Designing a nanobody against a STAS domain

How do you grip a surface where greasy and charged side chains lie next to each other? This mostly helical site on a STAS domain-containing protein from Alicyclobacillaceae mixes leucines, isoleucines and a methionine with small polar residues, an arginine and several glutamates. Covering nonpolar groups is generally favorable, but taking water away from a charge has a cost.

The target sequence is: MSLSVQVTQASPQSAVVKVEGEVDIFTVDHLLAAIEKCNAKTIVLNCEGLVFIDSTGIGLLLRKMVELKEQGINVTFDSVPEPIDAILDEMGIYEILDELNGR

The binder starts as this 118-residue nanobody: QVQLQESGGGLVQPGGSLRLSCAASGSGIRLILSGWYRQVPGKERELVATILGEDNPGFADSARGRFTISRGNAKNTVYLQMNNLKPEDTAVYYCWSLVMRGGISETWGQGTQVTVSS

Folding the sequences together gives this model.
């Protein structure tokens, strides 16, 4: 079992998506489907259990975040483990997220 | 405003090769994430390959080991090299990118037909 995703509706306008395991081309659609089903304006990805993410997983997730931002829905990362944080930083993802959020 | 133009599709025999190109037009643009999808009539588009930035490729199982994806040197161009082609690779291939130009937006090409038939 390489990916587990659990959605919690924190309020009528916010949801938390808990991500555990690996996000790659084989699993990312499961994560994207969970995000798409959230009925919220703010979606927080709790990444505490994330142990692996590759460029395809990051890229497709970023694409979904751009799509949702155009719909007024903000997706943010929370509790990113240090090894994953380093990968995202090296790939320039945080720079891209700053641009997406108007910073 | 940013346009993607595919080229390189065509008819090829099984076992053959094709190289698809995707050129982004416009000034002051930066391709953040690019990729190729393909679609057989009556089916959903499926991912073939992605490239994040200039050098982080990823591949669907159907493409792994047979296809490569790359960026052109001084140009905003994305290439898909397809080797050892099979009849099941027959589809319309679409280039796709997230493009940064004063903001981030998604754009698609018009598609190019690839037909693998003896």

Every structure and outcome here is a computational prediction about the interface, with nothing measured in the lab. Residues are numbered sequentially along each chain, without an antibody numbering scheme. All replacements are in the binder, whose three recognition loops are called CDR1, CDR2 and CDR3, and each variant is built on the best design so far.

1. Binder M100, in CDR3, rests against target E99. Is the M100S variant predicted to bind better, worse or the same as the starting design? Better, and M100S is carried forward. The serine hydrogen-bonds to E99, and binder R30 gains a salt bridge to the same glutamate. A small hydroxyl probably suits this charged neighbor more than methionine's nonpolar chain does.

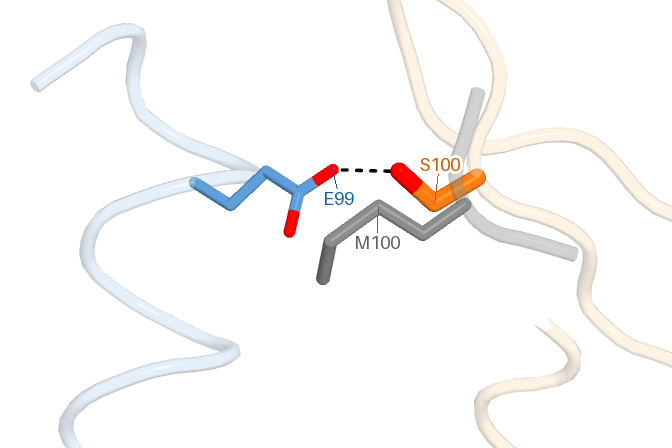
M100S beside target E99, with the old side chain in gray, the new one in orange and the target in blue. Only one of the repeated predictions is pictured each time, with dashes for its possible hydrogen bonds; a bond that most other predictions lack is treated as absent in the text.

2. In CDR2, binder L52 nestles against target S55, M91 and I93. Does L52F make a better, worse or equivalent predicted binder? About equivalent, so leucine stays. The ring keeps those contacts and reaches target G59. Elsewhere, binder I104 gains contact with target I96, but binder N56 loses its backbone hydrogen bond to S55, and binder E106 comes near the like charge of target E67. The gains and losses may cancel.

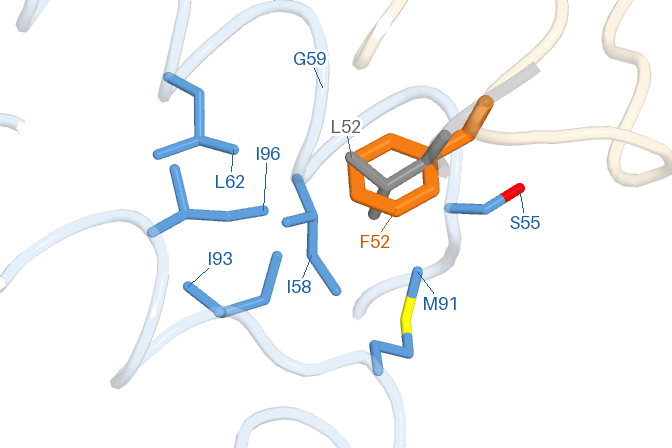
L52F among target S55, G59, M91 and I93.

3. L52N offers the same target residues, S55, M91 and I93, an amide of roughly leucine's size. Does it compromise predicted binding? Yes, severely. The variant has no reliable modelled placement on the target, so its contacts cannot be read. A polar group is plausibly a poor partner for methionine and isoleucine.

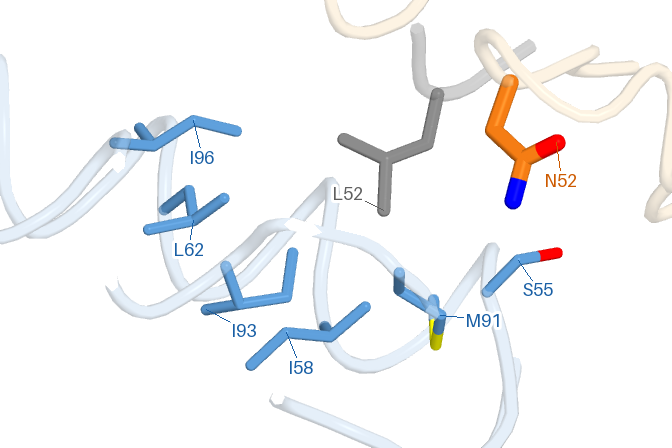
L52N with target S55, M91, I93 and their neighbors.

4. Binder G58, also in CDR2, only grazes target T56. True or false: with G58L, the nanobody is expected to bind less well than the best design so far? True, and by a wide margin. No trustworthy bound arrangement emerges. There may be little room for a side chain here, or the loop may need a backbone shape that glycine adopts most easily.

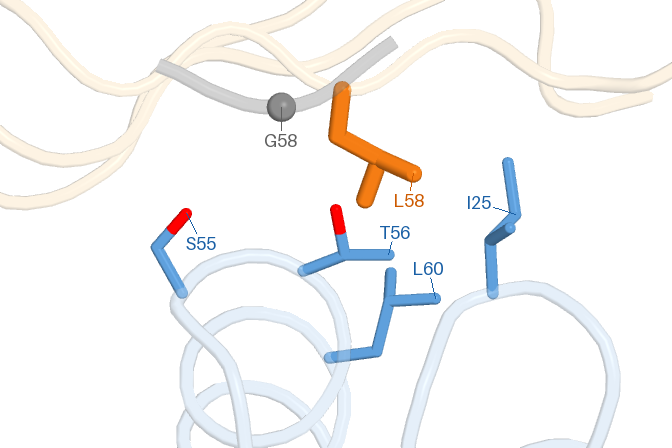
G58L near target I25, S55, T56 and L60.

5. Binder L98, in CDR3, lies against L62, R63 and V66 on a target helix. Is L98K predicted to be better, worse or the same for binding? Much worse. How this variant would sit is uncertain, but lysine would likely bring a positive charge among nonpolar side chains and next to an arginine.

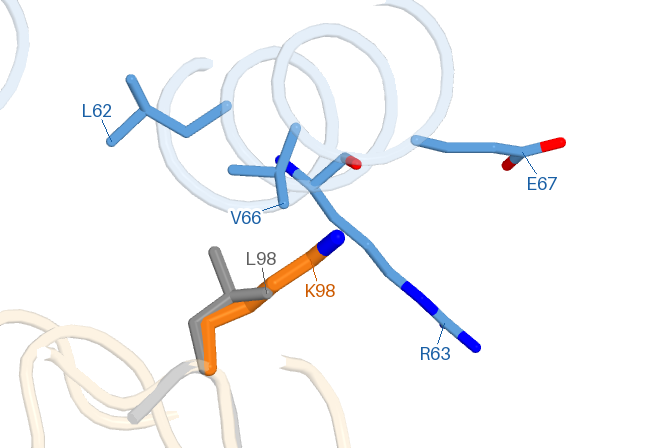
L98K laid onto the earlier design's pose, with target L62, R63, V66 and E67.

6. Further along CDR3, binder I104 touches target V66, E99 and L100. How does I104S compute: better binder, worse binder or equivalent? A far worse binder. The prediction settles on no convincing complex. Serine is probably too short and polar to cover the valine and leucine as isoleucine does.

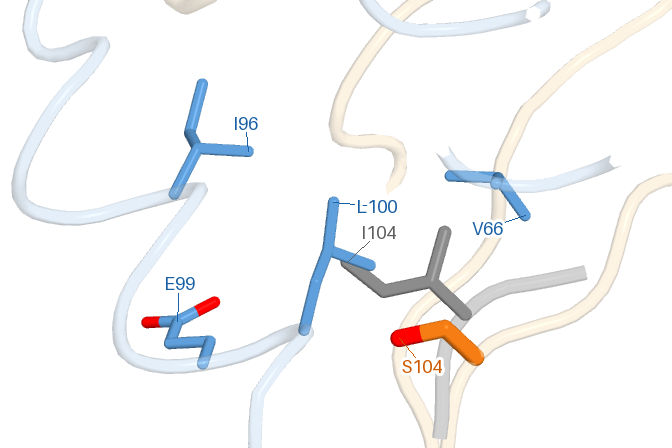
I104S with target V66, I96, E99 and L100.

7. G58N puts a polar side chain on the binder glycine that skims target T56. Does it weaken predicted binding relative to the best design so far? Yes, it does. The asparagine both presses against T56 and hydrogen-bonds to it, so the contacts do not explain the loss. As with leucine, crowding or backbone strain could be responsible.

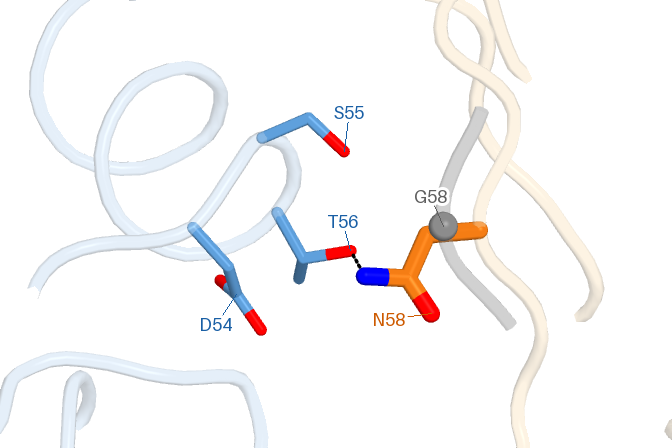
G58N beside target D54, S55 and T56.

8. Binder N56, in CDR2, leans on target S55 and makes a backbone hydrogen bond with it. True or false: N56R lowers the expected affinity? False; predicted binding improves, and N56R joins M100S. The arginine still touches S55 and also reaches target M91. Its longer chain probably helps by covering some of the methionine, even though binder E106 now sits near the like charge of target E67.

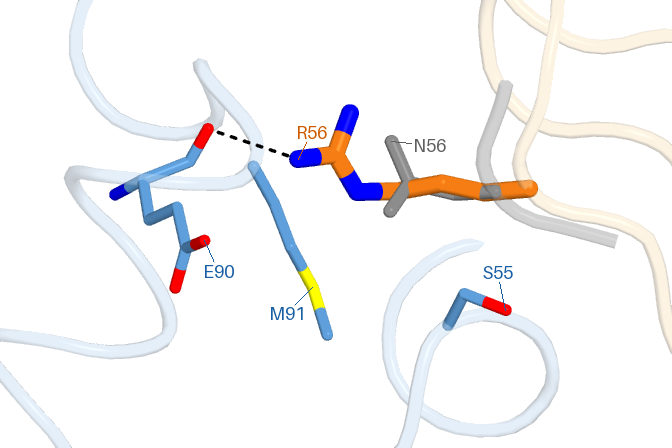
N56R with target S55, E90 and M91.

9. Binder L31, in CDR1, makes no consistent contact with the target. Is modelled binding better, worse or the same with L31I? About the same, and leucine is retained. Isoleucine finds no lasting contact either, which is probably why this conservative replacement matters so little.

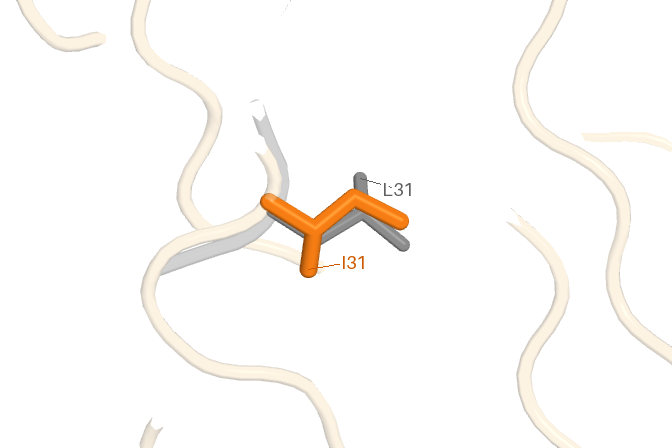
L31I, with no target residue close enough to draw.

10. Binder S100 hydrogen-bonds to target E99. Is S100D a better, worse or equivalent binder in the prediction? Worse, so serine stays. In place of the hydrogen bond, aspartate sets a negative charge next to the glutamate, and repulsion is the likely cost. Of methionine, serine and aspartate, the one that readily donates a hydrogen bond fares best.

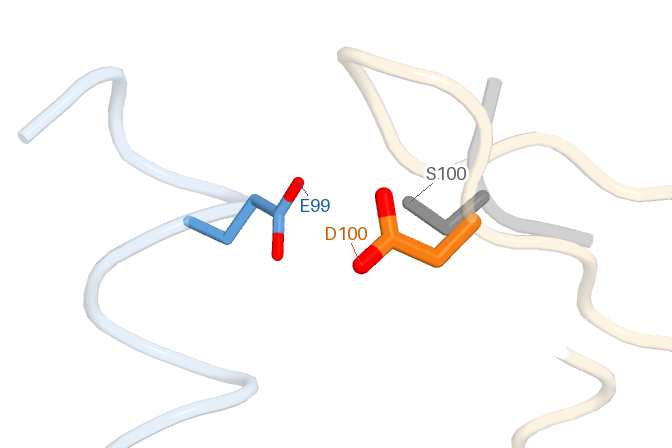
S100D next to target E99.

11. In CDR1, binder I29 has no stable target contact, while binder L33 sits on target G59. Does I29V+L33V compromise predicted binding? No, it is a large improvement, and both replacements are carried forward. V29 still has no stable contact, and V33 still sits on G59. Elsewhere, binder T50, L52 and E106 gain packing against target T56, I93 and E67, respectively. Binder I104 loses touch with target V66, and E106 gives up its salt bridge to target R63. The smaller side chains may let the nanobody settle differently, but neither replacement can be credited alone.

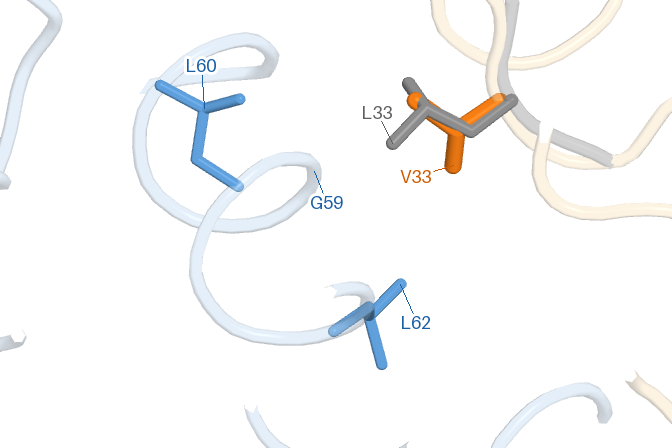
L33V, from the I29V+L33V variant, with target G59, L60 and L62.

12. Binder L52 still rests on target S55, M91 and I93. True or false: with L52Q, predicted binding falls short of the best design so far? True, far short. Glutamine hydrogen-bonds to the backbone of M91, but leucine's packing is gone. Together with the phenylalanine and asparagine variants, this suggests that nonpolar contact is what counts here.

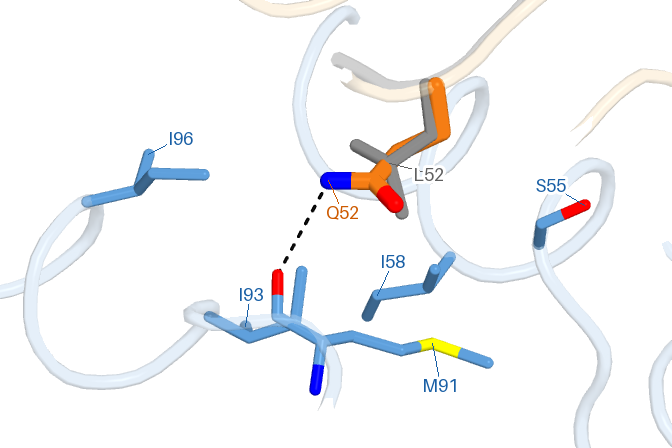
L52Q among target S55, I58, M91, I93 and I96.

13. L98Y puts an aromatic ring where the binder's leucine meets target L62, R63 and V66. Is the computed binding better, worse or the same? Far worse. There is no dependable bound structure to inspect. Tyrosine and lysine are both longer than leucine and have polar tips, so this spot may need a compact, nonpolar side chain.

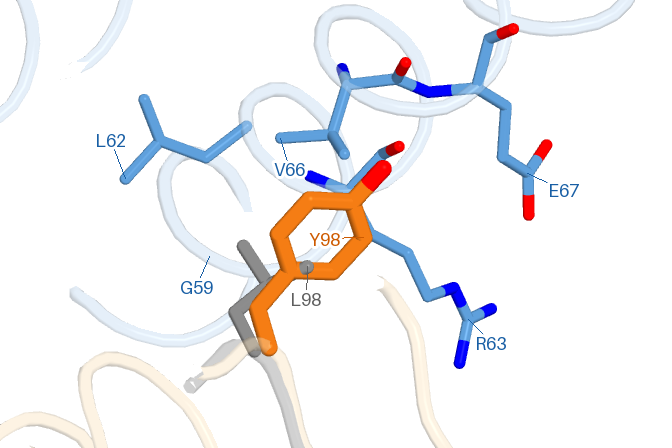
L98Y laid onto the earlier design's pose, with target G59, L62, R63, V66 and E67.

14. In CDR2, binder G58 and F59 lightly brush target T56 and I25, respectively. Does G58D+F59Y give a better, worse or equivalent predicted binder? A much worse one. Y59 still only brushes I25. D58 touches and hydrogen-bonds to T56 but lies near negatively charged target D54, and binder T50 loses its packing on T56. The other replacements of G58 make aspartate the likelier culprit, perhaps with repulsion adding to the cost of losing glycine, though F59Y is not tested alone.

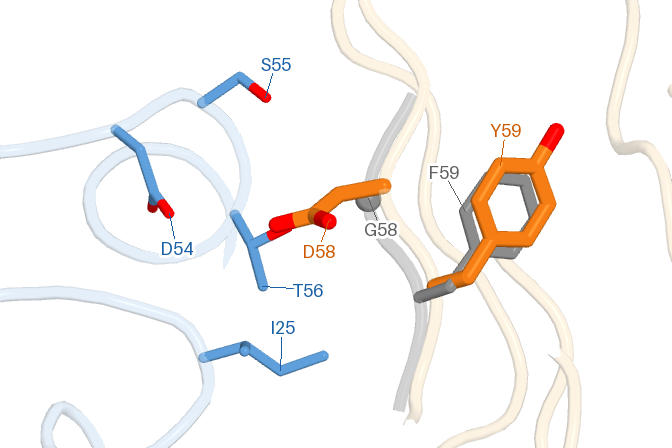
G58D+F59Y with target I25, D54, S55 and T56.

15. In CDR1, binder R30 forms a salt bridge with target E99, and binder V33 covers target G59. Does R30N+V33E hurt predicted binding? Yes, badly. The variant cannot be placed on the target with confidence. Asparagine cannot keep the salt bridge, and glutamate may bury a charge against the helix; either or both could explain the drop.

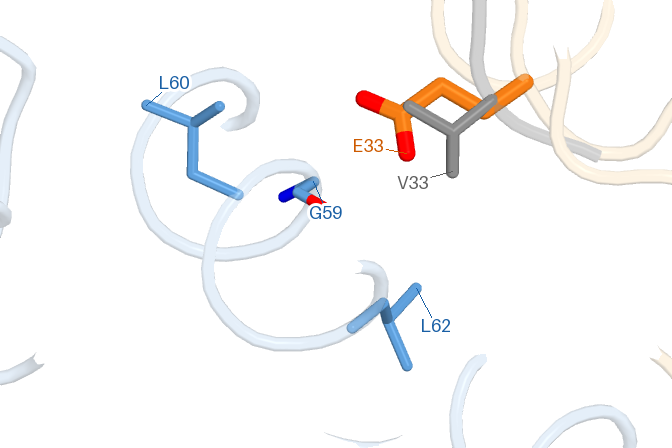
V33E, from the R30N+V33E variant, with target G59, L60 and L62.

16. Binder W96, at the base of CDR3, lies against target L60 and R63. True or false: W96Y is expected to bind less well than the best design so far? True, much less well. Tyrosine keeps the R63 contact but no longer reaches L60. Binder E106 regains its salt bridge to R63 while leaving target E67, binder W108 comes to rest on R63, and binder T50 loses its hydrogen bond to target T56. Tryptophan's broader ring probably spans the helix in a way that the added arginine contacts cannot make up for.

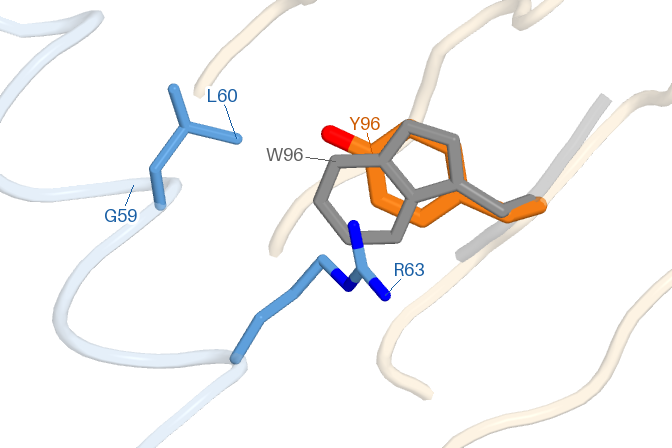
W96Y beside target G59, L60 and R63.

The best design overall is variant 11, which carries I29V+L33V+N56R+M100S. Its interface is modelled with confidence, and it is predicted to bind far better than the starting nanobody.

Its sequence is: QVQLQESGGGLVQPGGSLRLSCAASGSGVRLIVSGWYRQVPGKERELVATILGEDRPGFADSARGRFTISRGNAKNTVYLQMNNLKPEDTAVYYCWSLVSRGGISETWGQGTQVTVSS

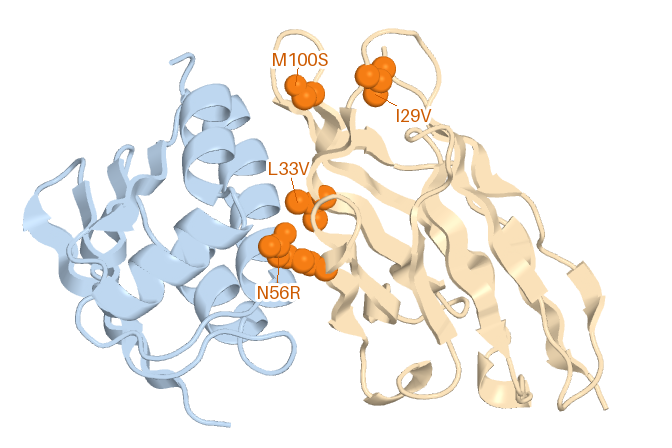
The whole final complex, with the target in pale blue, the binder in pale orange and the side chains that differ from the start as orange spheres.

So what does this target want from a binder? The predictions favor a closely fitted nonpolar center: leucine or phenylalanine at binder position 52 against target M91 and I93, tryptophan at 96 across target L60 and R63, leucine at 98 against target L62 and V66, and isoleucine at 104 by target L100. Valines at binder positions 29 and 33 are favored as a pair, with V33 over target G59.

Around that center, they favor polar partners. Binder S100 and R30 both engage target E99, while binder R56 lies along target S55 and M91 and, in the final model, hydrogen-bonds to the backbone of target E90. Binder Y37 and T50 hydrogen-bond to target R63 and T56, respectively, though no variant tests them.

In the binder, the predictions argue against polar side chains at 52 and 104, a charged or bulky one at 98, a smaller ring at 96, a negative charge at 100, and giving up glycine at 58. An added hydrogen bond is not enough on its own: at 52 and 58, variants gain one and are still predicted to bind less well.